# Designing a nanobody against an archaeal DUF357 protein

The target was a DUF357 domain-containing protein from Archaea, possibly a single domain of it: MKLTEELNNEIEKHSIMMDKVFKNIRLLMKEKGFTEFYELALSYYKDSIHFRTKNMLVQSFEALIISWAYIDAGLKLDILELTDDSLKKYFTIE

The starting nanobody, numbered sequentially rather than by an antibody scheme: QVQLQESGGGLVQPGGSLRLSCAASGTSITDSLVGWYRQAPGKERELVASINSLDTAGYAESVEGRFTISRDNVKNTLYLQMNSLKPEDTAMYYCRDYTRNSWGQGTQVTVSS

Modelled complex:
């Protein structure tokens, strides 16, 4: 498998995961500073779509991981909450 | 069973327009990451446009400003509006549902030189 094929597969896998996450997430803390966990995560996810269609695969994957990291941190801090328990397996929360 | 069926391809003069449709059955595309690919003879299949379930759309450099991807959730149909067509756009166009890993059979677009 070519490196670009492997990277495309990883981008697709993470994109599908993050798409489900953003449909099933709730912001619990709405004060300035807390909302950034959701807002930056969403912004990076949107950027990943644009990067991928421009064939900027490394930048697309990087943006997906950064988006994931903001969600993971927000979940650990109880700033965010998943509304679908089946998605918890993708994160490091306990 | 999920099935995707493309339509709307054809022969068009340079500068013309076509609207491709991808009708989905057996499931809803409202919760899916979906997109359009194309493959010209002798070339690899390439991503042309994609749209996620939050309606964020992306476009290949070669089509941005000319093509528009959209979705009608009531009709369960994905669209690709193609304007200002060029001979380089000649290809078989495929729709794909990434979430379910489903492909359509393709519709041919030919832009006469």
């Amino acid at each position: 498998m070519k490196l670009t094929e492997e990277l495309n597969n990883e981008i697709e896998k993470h994109s599908i995961m993050m798409d489900k996450v953003f449909k099933n997430i709730r912001l619990l803390m709405k004060e300035k500073g807390f909302t950034e966990f959701y807002e930056l995560a969403l912004s990076y996810y949107k950027d990943s779509i644009h990067f991928r269609t421009k064939n900027m695969l490394v930048q697309s994957f990087e943006a997906l991981i950064i988006s994931w990291a903001y969600i993971d941190a927000g979940l650990k801090l109880d700033i965010l909450e998943l509304t679908d328990d089946s998605l918890k397996k993708y994160f490091t929360i306990e | 069973q999920v099935q995707l069926q493309e339509s709307g391809g054809g022969l068009v003069q340079p500068g013309g327009s076509l609207r491709l449709s991808c009708a989905a059955s057996g499931t809803s595309i409202t919760d899916s990451l979906v997109g359009w690919y194309r493959q010209a003879p002798g070339k690899e299949r390439e991503l042309v446009a994609s749209i996620n379930s939050l309606d964020t759309a992306g476009y290949a450099e070669s089509v941005e400003g000319r093509f528009t991807i959209s979705r009608d959730n009531v009709k369960n149909t994905l669209y690709l509006q193609m304007n200002s067509l060029k001979p380089e756009d000649t290809a078989m166009y495929y729709c794909r549902d990434y979430t379910r890993n489903s492909w359509g059979q393709g519709t041919q677009v030919t832009v006469s030189s």

Every structure and outcome here was computed, and none was checked by experiment.

## The CDR3 and CDR2 loops

Step 1 was N101D, and with it the binder was predicted to bind the target more tightly. Position 101, in the binder's CDR3, made no lasting contact with the target as either asparagine or aspartate, so the contacts did not explain the gain. This design became the current lead.

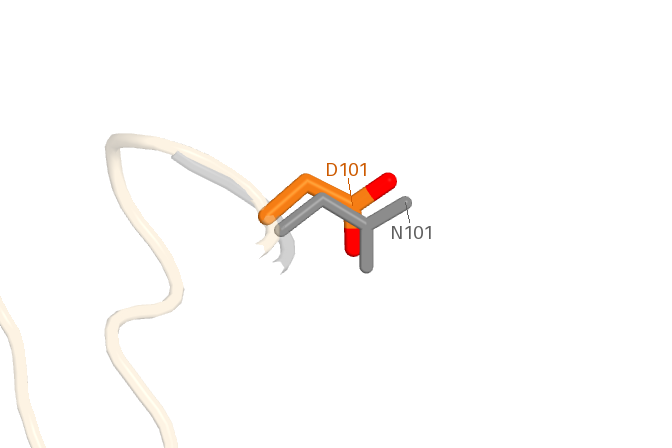
N101D, with the old side chain gray and the new one orange; target residues, blue in these close-ups, are too distant to appear here. Each close-up shows one of several predicted models, with close polar atoms joined by dashes; only those that persist from model to model count as bonds in the text.

Step 2, N52F, on the target: probable impairment, and a large one. The binder's Asn52, in CDR2, had only grazed the target's Asp19, Tyr45 and Ile49. With phenylalanine there, no reliable binding pose emerged. My inference is that light contact did not mean room for a ring. The lead kept Asn52.

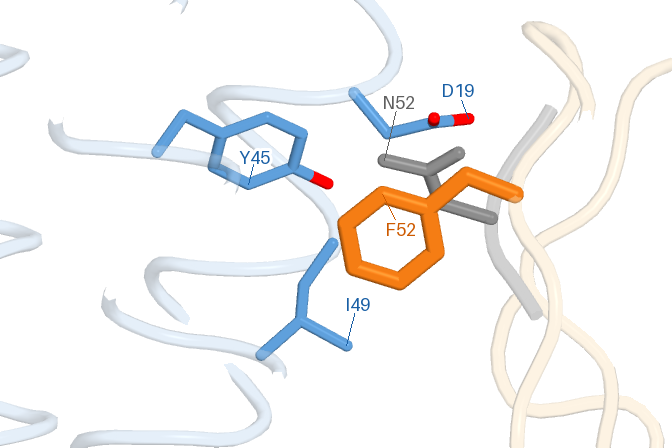
N52F with the target's Asp19, Tyr45 and Ile49.

The way I see it, step 3, S32F+S53R, was a heavy loss for predicted binding. The binder's Ser32, in CDR1, had brushed the target's Asp19. Its Ser53, in CDR2, had hydrogen bonded to Asp19 through both backbone and side chain while resting against the target's Lys23. The much bulkier pair yielded no dependable pose, and I could not divide the blame between them. Both were dropped.

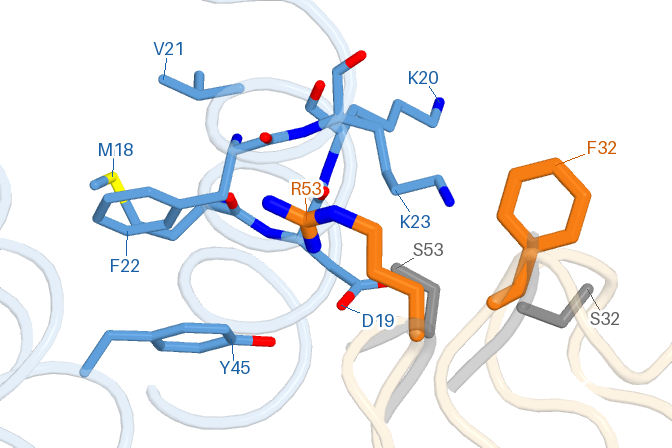
S32F+S53R laid onto the earlier pose, with target residues including Asp19, Phe22, Lys23 and Tyr45.

With T56A, in step 4, the modelled binder appeared to bind far less tightly. Its Thr56, in CDR2, had packed against the target's Lys46 and Ile49, whereas alanine reached only Lys46. Elsewhere, the binder's Asn52 settled against the target's Tyr45 and Ile49, and its Glu61 formed a salt bridge with the target's Lys54. Those additions apparently could not replace the fit of threonine's branched side chain, so threonine stayed.

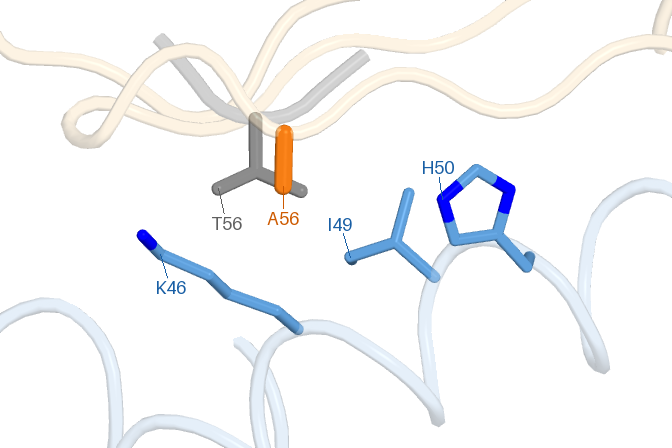
T56A with the target's Lys46, Ile49 and His50.

## Around the target's Asp19 and Lys23

Step 5, T99Y, on the target: probable improvement. The binder's Thr99, in CDR3, had hardly reached the target's Ile16 and Lys20. Tyrosine lay against Ile16, Asp19, Lys20 and Lys23, and hydrogen bonded to Asp19 and Lys23. The binder's Asp31 also gained a backbone hydrogen bond to Lys23.

Tyrosine plausibly suited this mixed surface because its ring could cover isoleucine and the greasy stems of lysines while its hydroxyl met charged groups. T99Y joined the current lead.

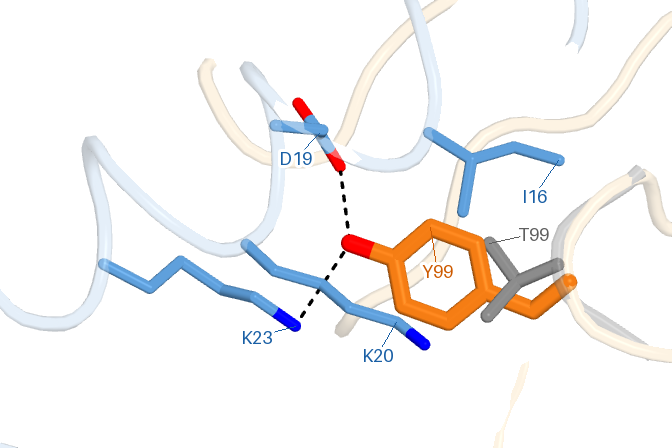
T99Y with the target's Ile16, Asp19, Lys20 and Lys23.

To my eye, step 6, S53N+L54V, was a major loss for computed binding. It altered two CDR2 neighbors: Ser53, with its hydrogen bonds to the target's Asp19, and Leu54, which leaned on the target's Phe22. No convincing pose remained. Asparagine may have distorted the hydrogen bonding, or valine may have been too short, but the pair could not tell me which. Neither was kept.

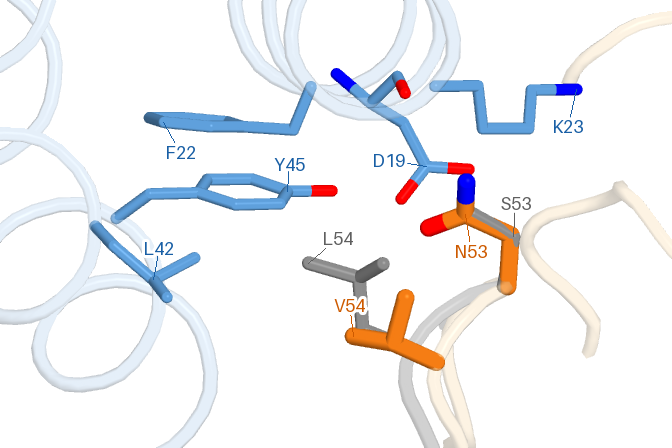
S53N+L54V laid onto the earlier pose, with target residues including Asp19, Phe22 and Lys23.

With L54F+R100T, in step 7, the binder was expected to bind more tightly. Where its Leu54 had packed against the target's Phe22, phenylalanine also reached Lys23 and Tyr45, placing a ring among aromatic neighbors. Position 100, in CDR3, had no stable contact before or after. The binder's Thr56 picked up the target's His50, while its Glu61 left the target's Lys54. Both changes entered the current lead, though this step could credit neither individually.

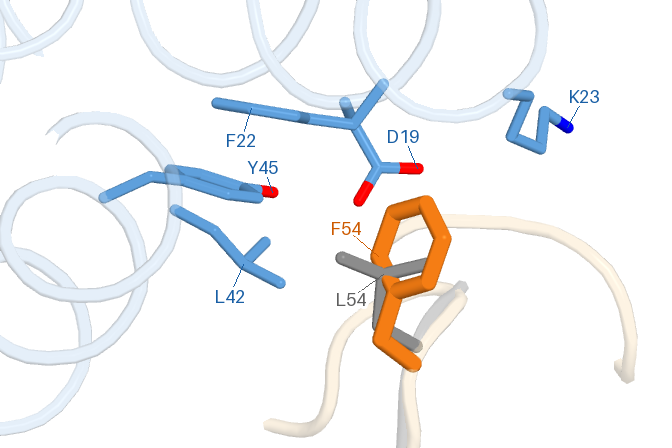
L54F with target residues including Phe22, Lys23 and Tyr45.

Step 8, S50Y+Y98W, on the target: probable impairment. At the binder's position 50, in CDR2, tyrosine packed against the target's Ile49, which serine had only skimmed. In CDR3, Tyr98 had covered the target's Glu12 and Ile16 and hydrogen bonded to its Arg52. Tryptophan touched Glu12 and Arg52 but gave up Ile16 and the hydrogen bond.

The binder's Leu33 gained contact with the target's Asp19, while its Asp31 and Thr56 stopped packing against the target's Lys23 and His50, respectively. The two larger side chains may have shifted the fit, and both were discarded.

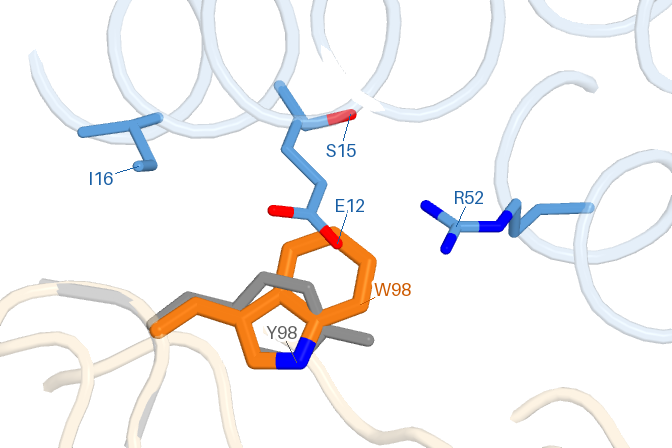
Y98W with the target's Glu12, Ser15, Ile16 and Arg52.

As I read it, step 9, F54L, was a non-event for predicted binding. Back at the binder's position 54, leucine held the target's Phe22 and Tyr45 but lost Lys23, and the binder's Glu61 returned to the target's Lys54. Either hydrophobic side chain seemed adequate. That hinted that R100T had contributed in step 7, although no contact showed how. The lead retained Phe54.

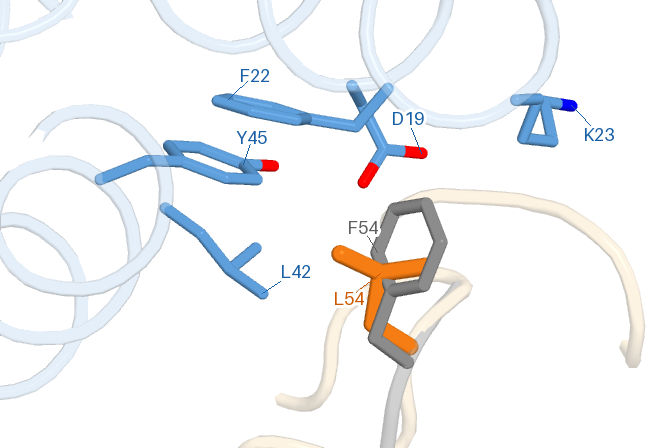
F54L with target residues including Phe22, Lys23 and Tyr45.

With S53A, in step 10, the binder was predicted to bind far less tightly. The change removed just the hydroxyl from the CDR2 serine that hydrogen bonded to the target's Asp19, yet no trustworthy pose was found. Here serine was tested alone, and I inferred that a small hydrogen bond donor was important opposite that carboxylate. The same need could account for steps 3 and 6. Ser53 stayed.

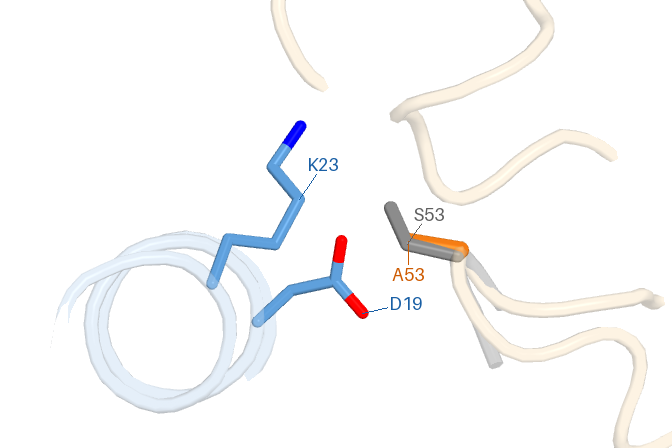
S53A laid onto the earlier pose, with the target's Asp19 and Lys23.

## The charged contacts of CDR3 and CDR1

Step 11, R96G, on the target: probable impairment, and a severe one. The binder's Arg96, in CDR3, had formed a salt bridge with the target's Glu12, despite sitting near the like charge of the target's Arg52. Glycine left the complex without a credible pose. It removed the charge and could also have loosened the loop, so either might have mattered. The change was rejected.

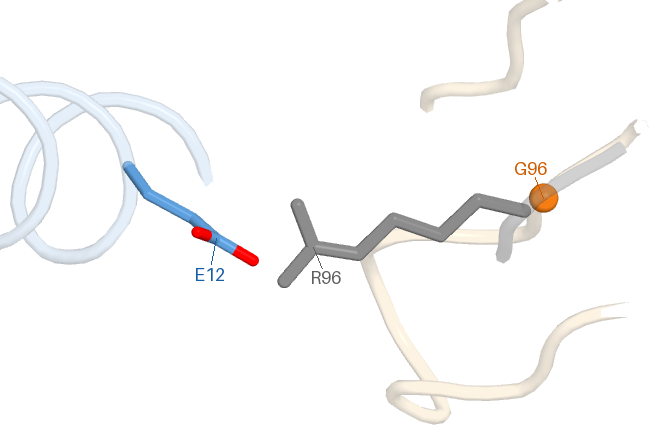
R96G with the target's Glu12.

The way I see it, step 12, D31N+Y99D, was a loss for modelled binding. In CDR1, asparagine preserved Asp31's backbone hydrogen bond to the target's Lys23, but lost the salt bridge and packing. At the binder's position 99, aspartate merely skirted the target's Ile16 and Lys20, surrendering tyrosine's broad coverage and hydrogen bonds. Both changes weakened contact with Lys23, and either could have been costly. The current lead stood.

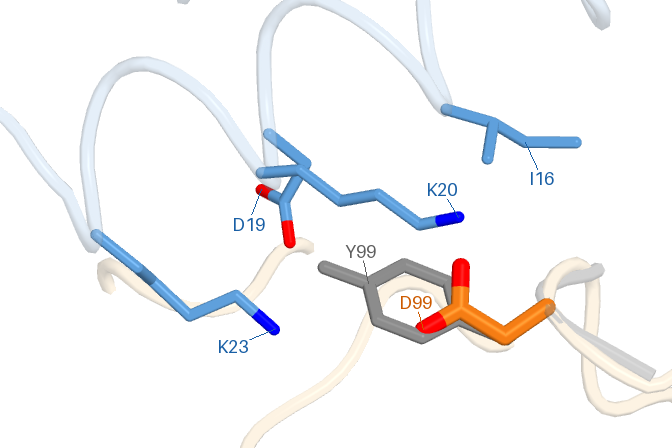
Y99D with the target's Ile16, Asp19, Lys20 and Lys23.

With N52D+Y99K, in step 13, the binder appeared in the prediction to bind much less tightly. Aspartate at its position 52 kept the target's Tyr45 and added Ile49, but lysine at 99 found no steady partner. The binder's Asp31 lost its salt bridge and packing with the target's Lys23, and its Thr56 lost Ile49, though its Tyr98 gained packing against the target's Arg52. The missing ring and repulsion from the target's lysines were plausible causes, but N52D could have shared the blame. Neither change was kept.

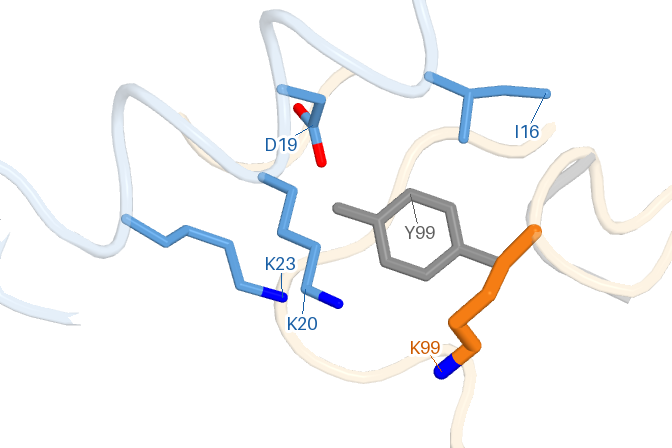
Y99K with the target's Ile16, Asp19, Lys20 and Lys23.

Step 14, R96L, on the target: probable impairment, by a wide margin. Leucine made no consistent contact where the binder's arginine had paired with the target's Glu12, and the binder's Asp31 stopped packing against the target's Lys23. Since both glycine and a sizeable hydrophobic residue had fared badly, arginine's reach and positive charge seemed to be what counted. Arg96 remained.

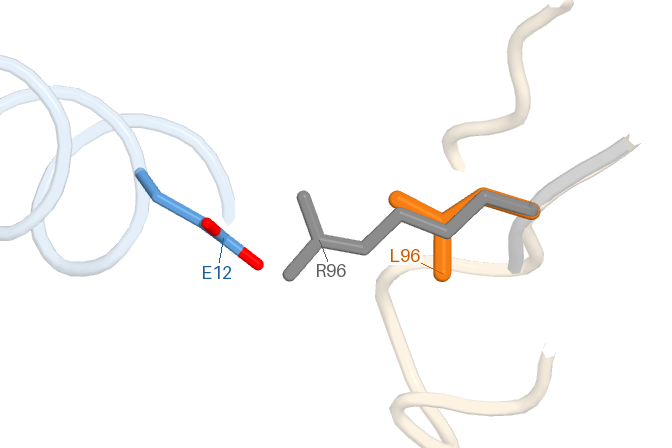
R96L with the target's Glu12.

## Contacts along the target's helices

For me, step 15, S50H, was a non-event for predicted binding. The binder's serine had only glanced off the target's Ile49 and Thr53. Histidine packed against Ile49, Arg52 and Thr53 and hydrogen bonded to the backbone of Ile49. These extra contacts brought no evident benefit, perhaps because burying a polar ring cost as much as it returned. The lead kept Ser50.

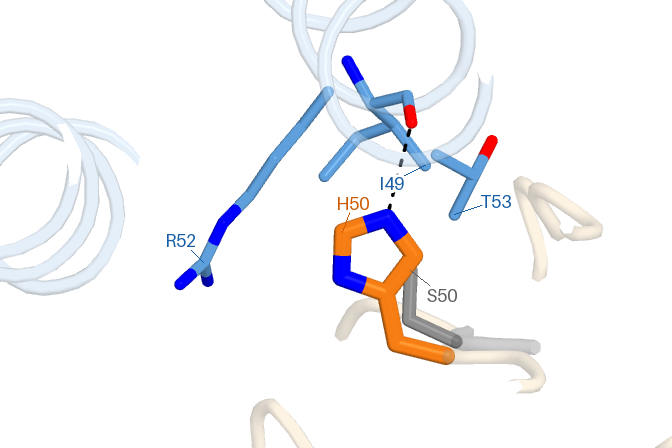
S50H with the target's Ile49, Arg52 and Thr53.

With D31W+Y98S, in step 16, the binder was computed to bind far less tightly. Tryptophan replaced the acidic partner of the target's Lys23, while serine removed the ring that had covered the target's Glu12 and Ile16 and hydrogen bonded to its Arg52. No reliable pose survived. With two sites disturbed at once, I could not single out either, and both changes were dropped.

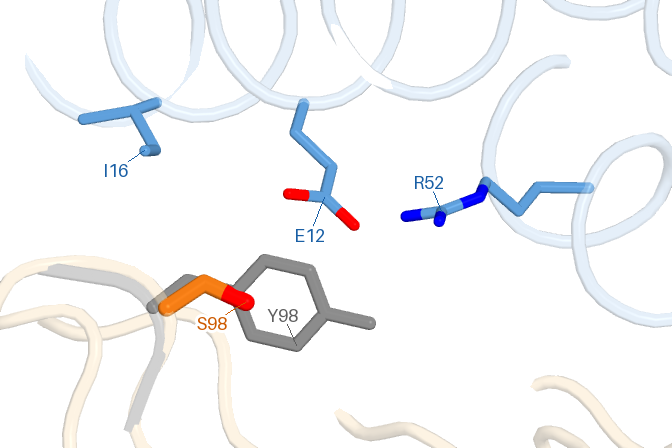
Y98S laid onto the earlier pose, with the target's Glu12, Ile16 and Arg52.

Step 17, D31M, on the target: probable impairment, and a large one. The binder's Asp31 had engaged the target's Lys23 through a backbone hydrogen bond, packing and a salt bridge. Methionine alone was enough to leave the pose unresolved. Alongside the asparagine and tryptophan variants, this suggested that a compact, negatively charged side chain suited the site. Asp31 stayed.

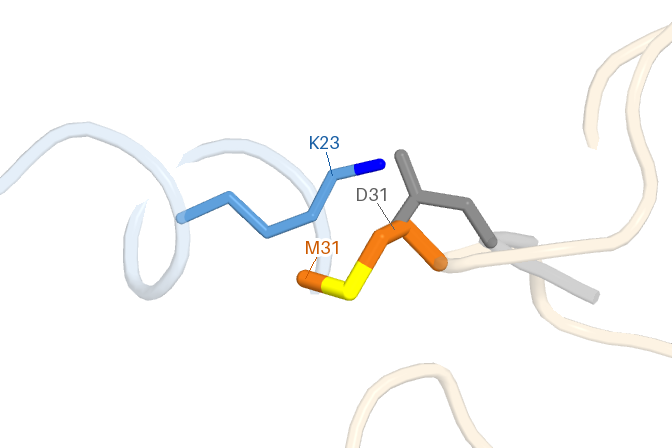
D31M laid onto the earlier pose, with the target's Lys23.

## The whole interface

The best design overall came from step 7 and carried L54F+T99Y+R100T+N101D. It was predicted to bind far better than the starting nanobody, with a confidently modelled interface.

Its sequence was: QVQLQESGGGLVQPGGSLRLSCAASGTSITDSLVGWYRQAPGKERELVASINSFDTAGYAESVEGRFTISRDNVKNTLYLQMNSLKPEDTAMYYCRDYYTDSWGQGTQVTVSS

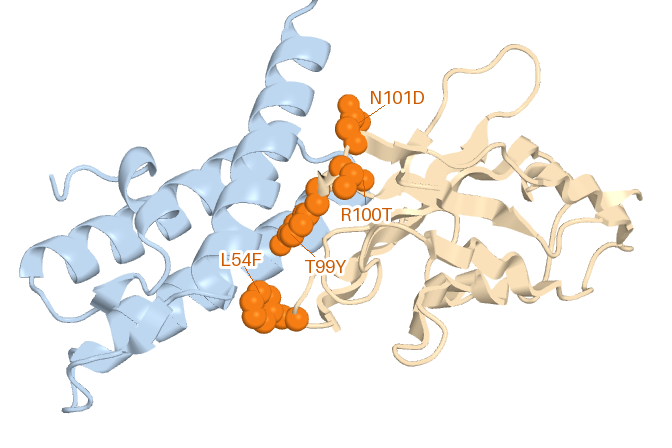
The final complex, with the target pale blue, the binder pale orange and the side chains that differ from the start as orange spheres.

So what did this target want? Around its Asp19 and Lys23, the predictions favored three binder residues: a small hydroxyl at Ser53, an acid at Asp31, and Tyr99, whose ring also covered the target's Ile16 and Lys20. For the target's Glu12, they favored the long, positive side chain of the binder's Arg96. The binder's Tyr98 fitted nearby, although it was never changed alone.

In CDR2, they favored the branched Thr56 against the target's Lys46 and Ile49, and accepted either leucine or phenylalanine at position 54 against the target's Phe22 and Tyr45. The binder's Leu47, Ala57, Tyr59 and Glu64 engaged the target's stretch from His50 to Lys54, but went untested. Thr100 and Asp101 belonged to the best binder without any steady contact to explain their role.

The predictions argued against a bulky ring at the binder's position 52, against trimming Ser53 or Thr56 to alanine, and against removing the charge at 31 or 96. Charged replacements for Tyr99 also fared poorly, though only paired changes tested them. Extra contacts, as histidine at the binder's position 50 showed, were not enough in themselves to improve predicted binding.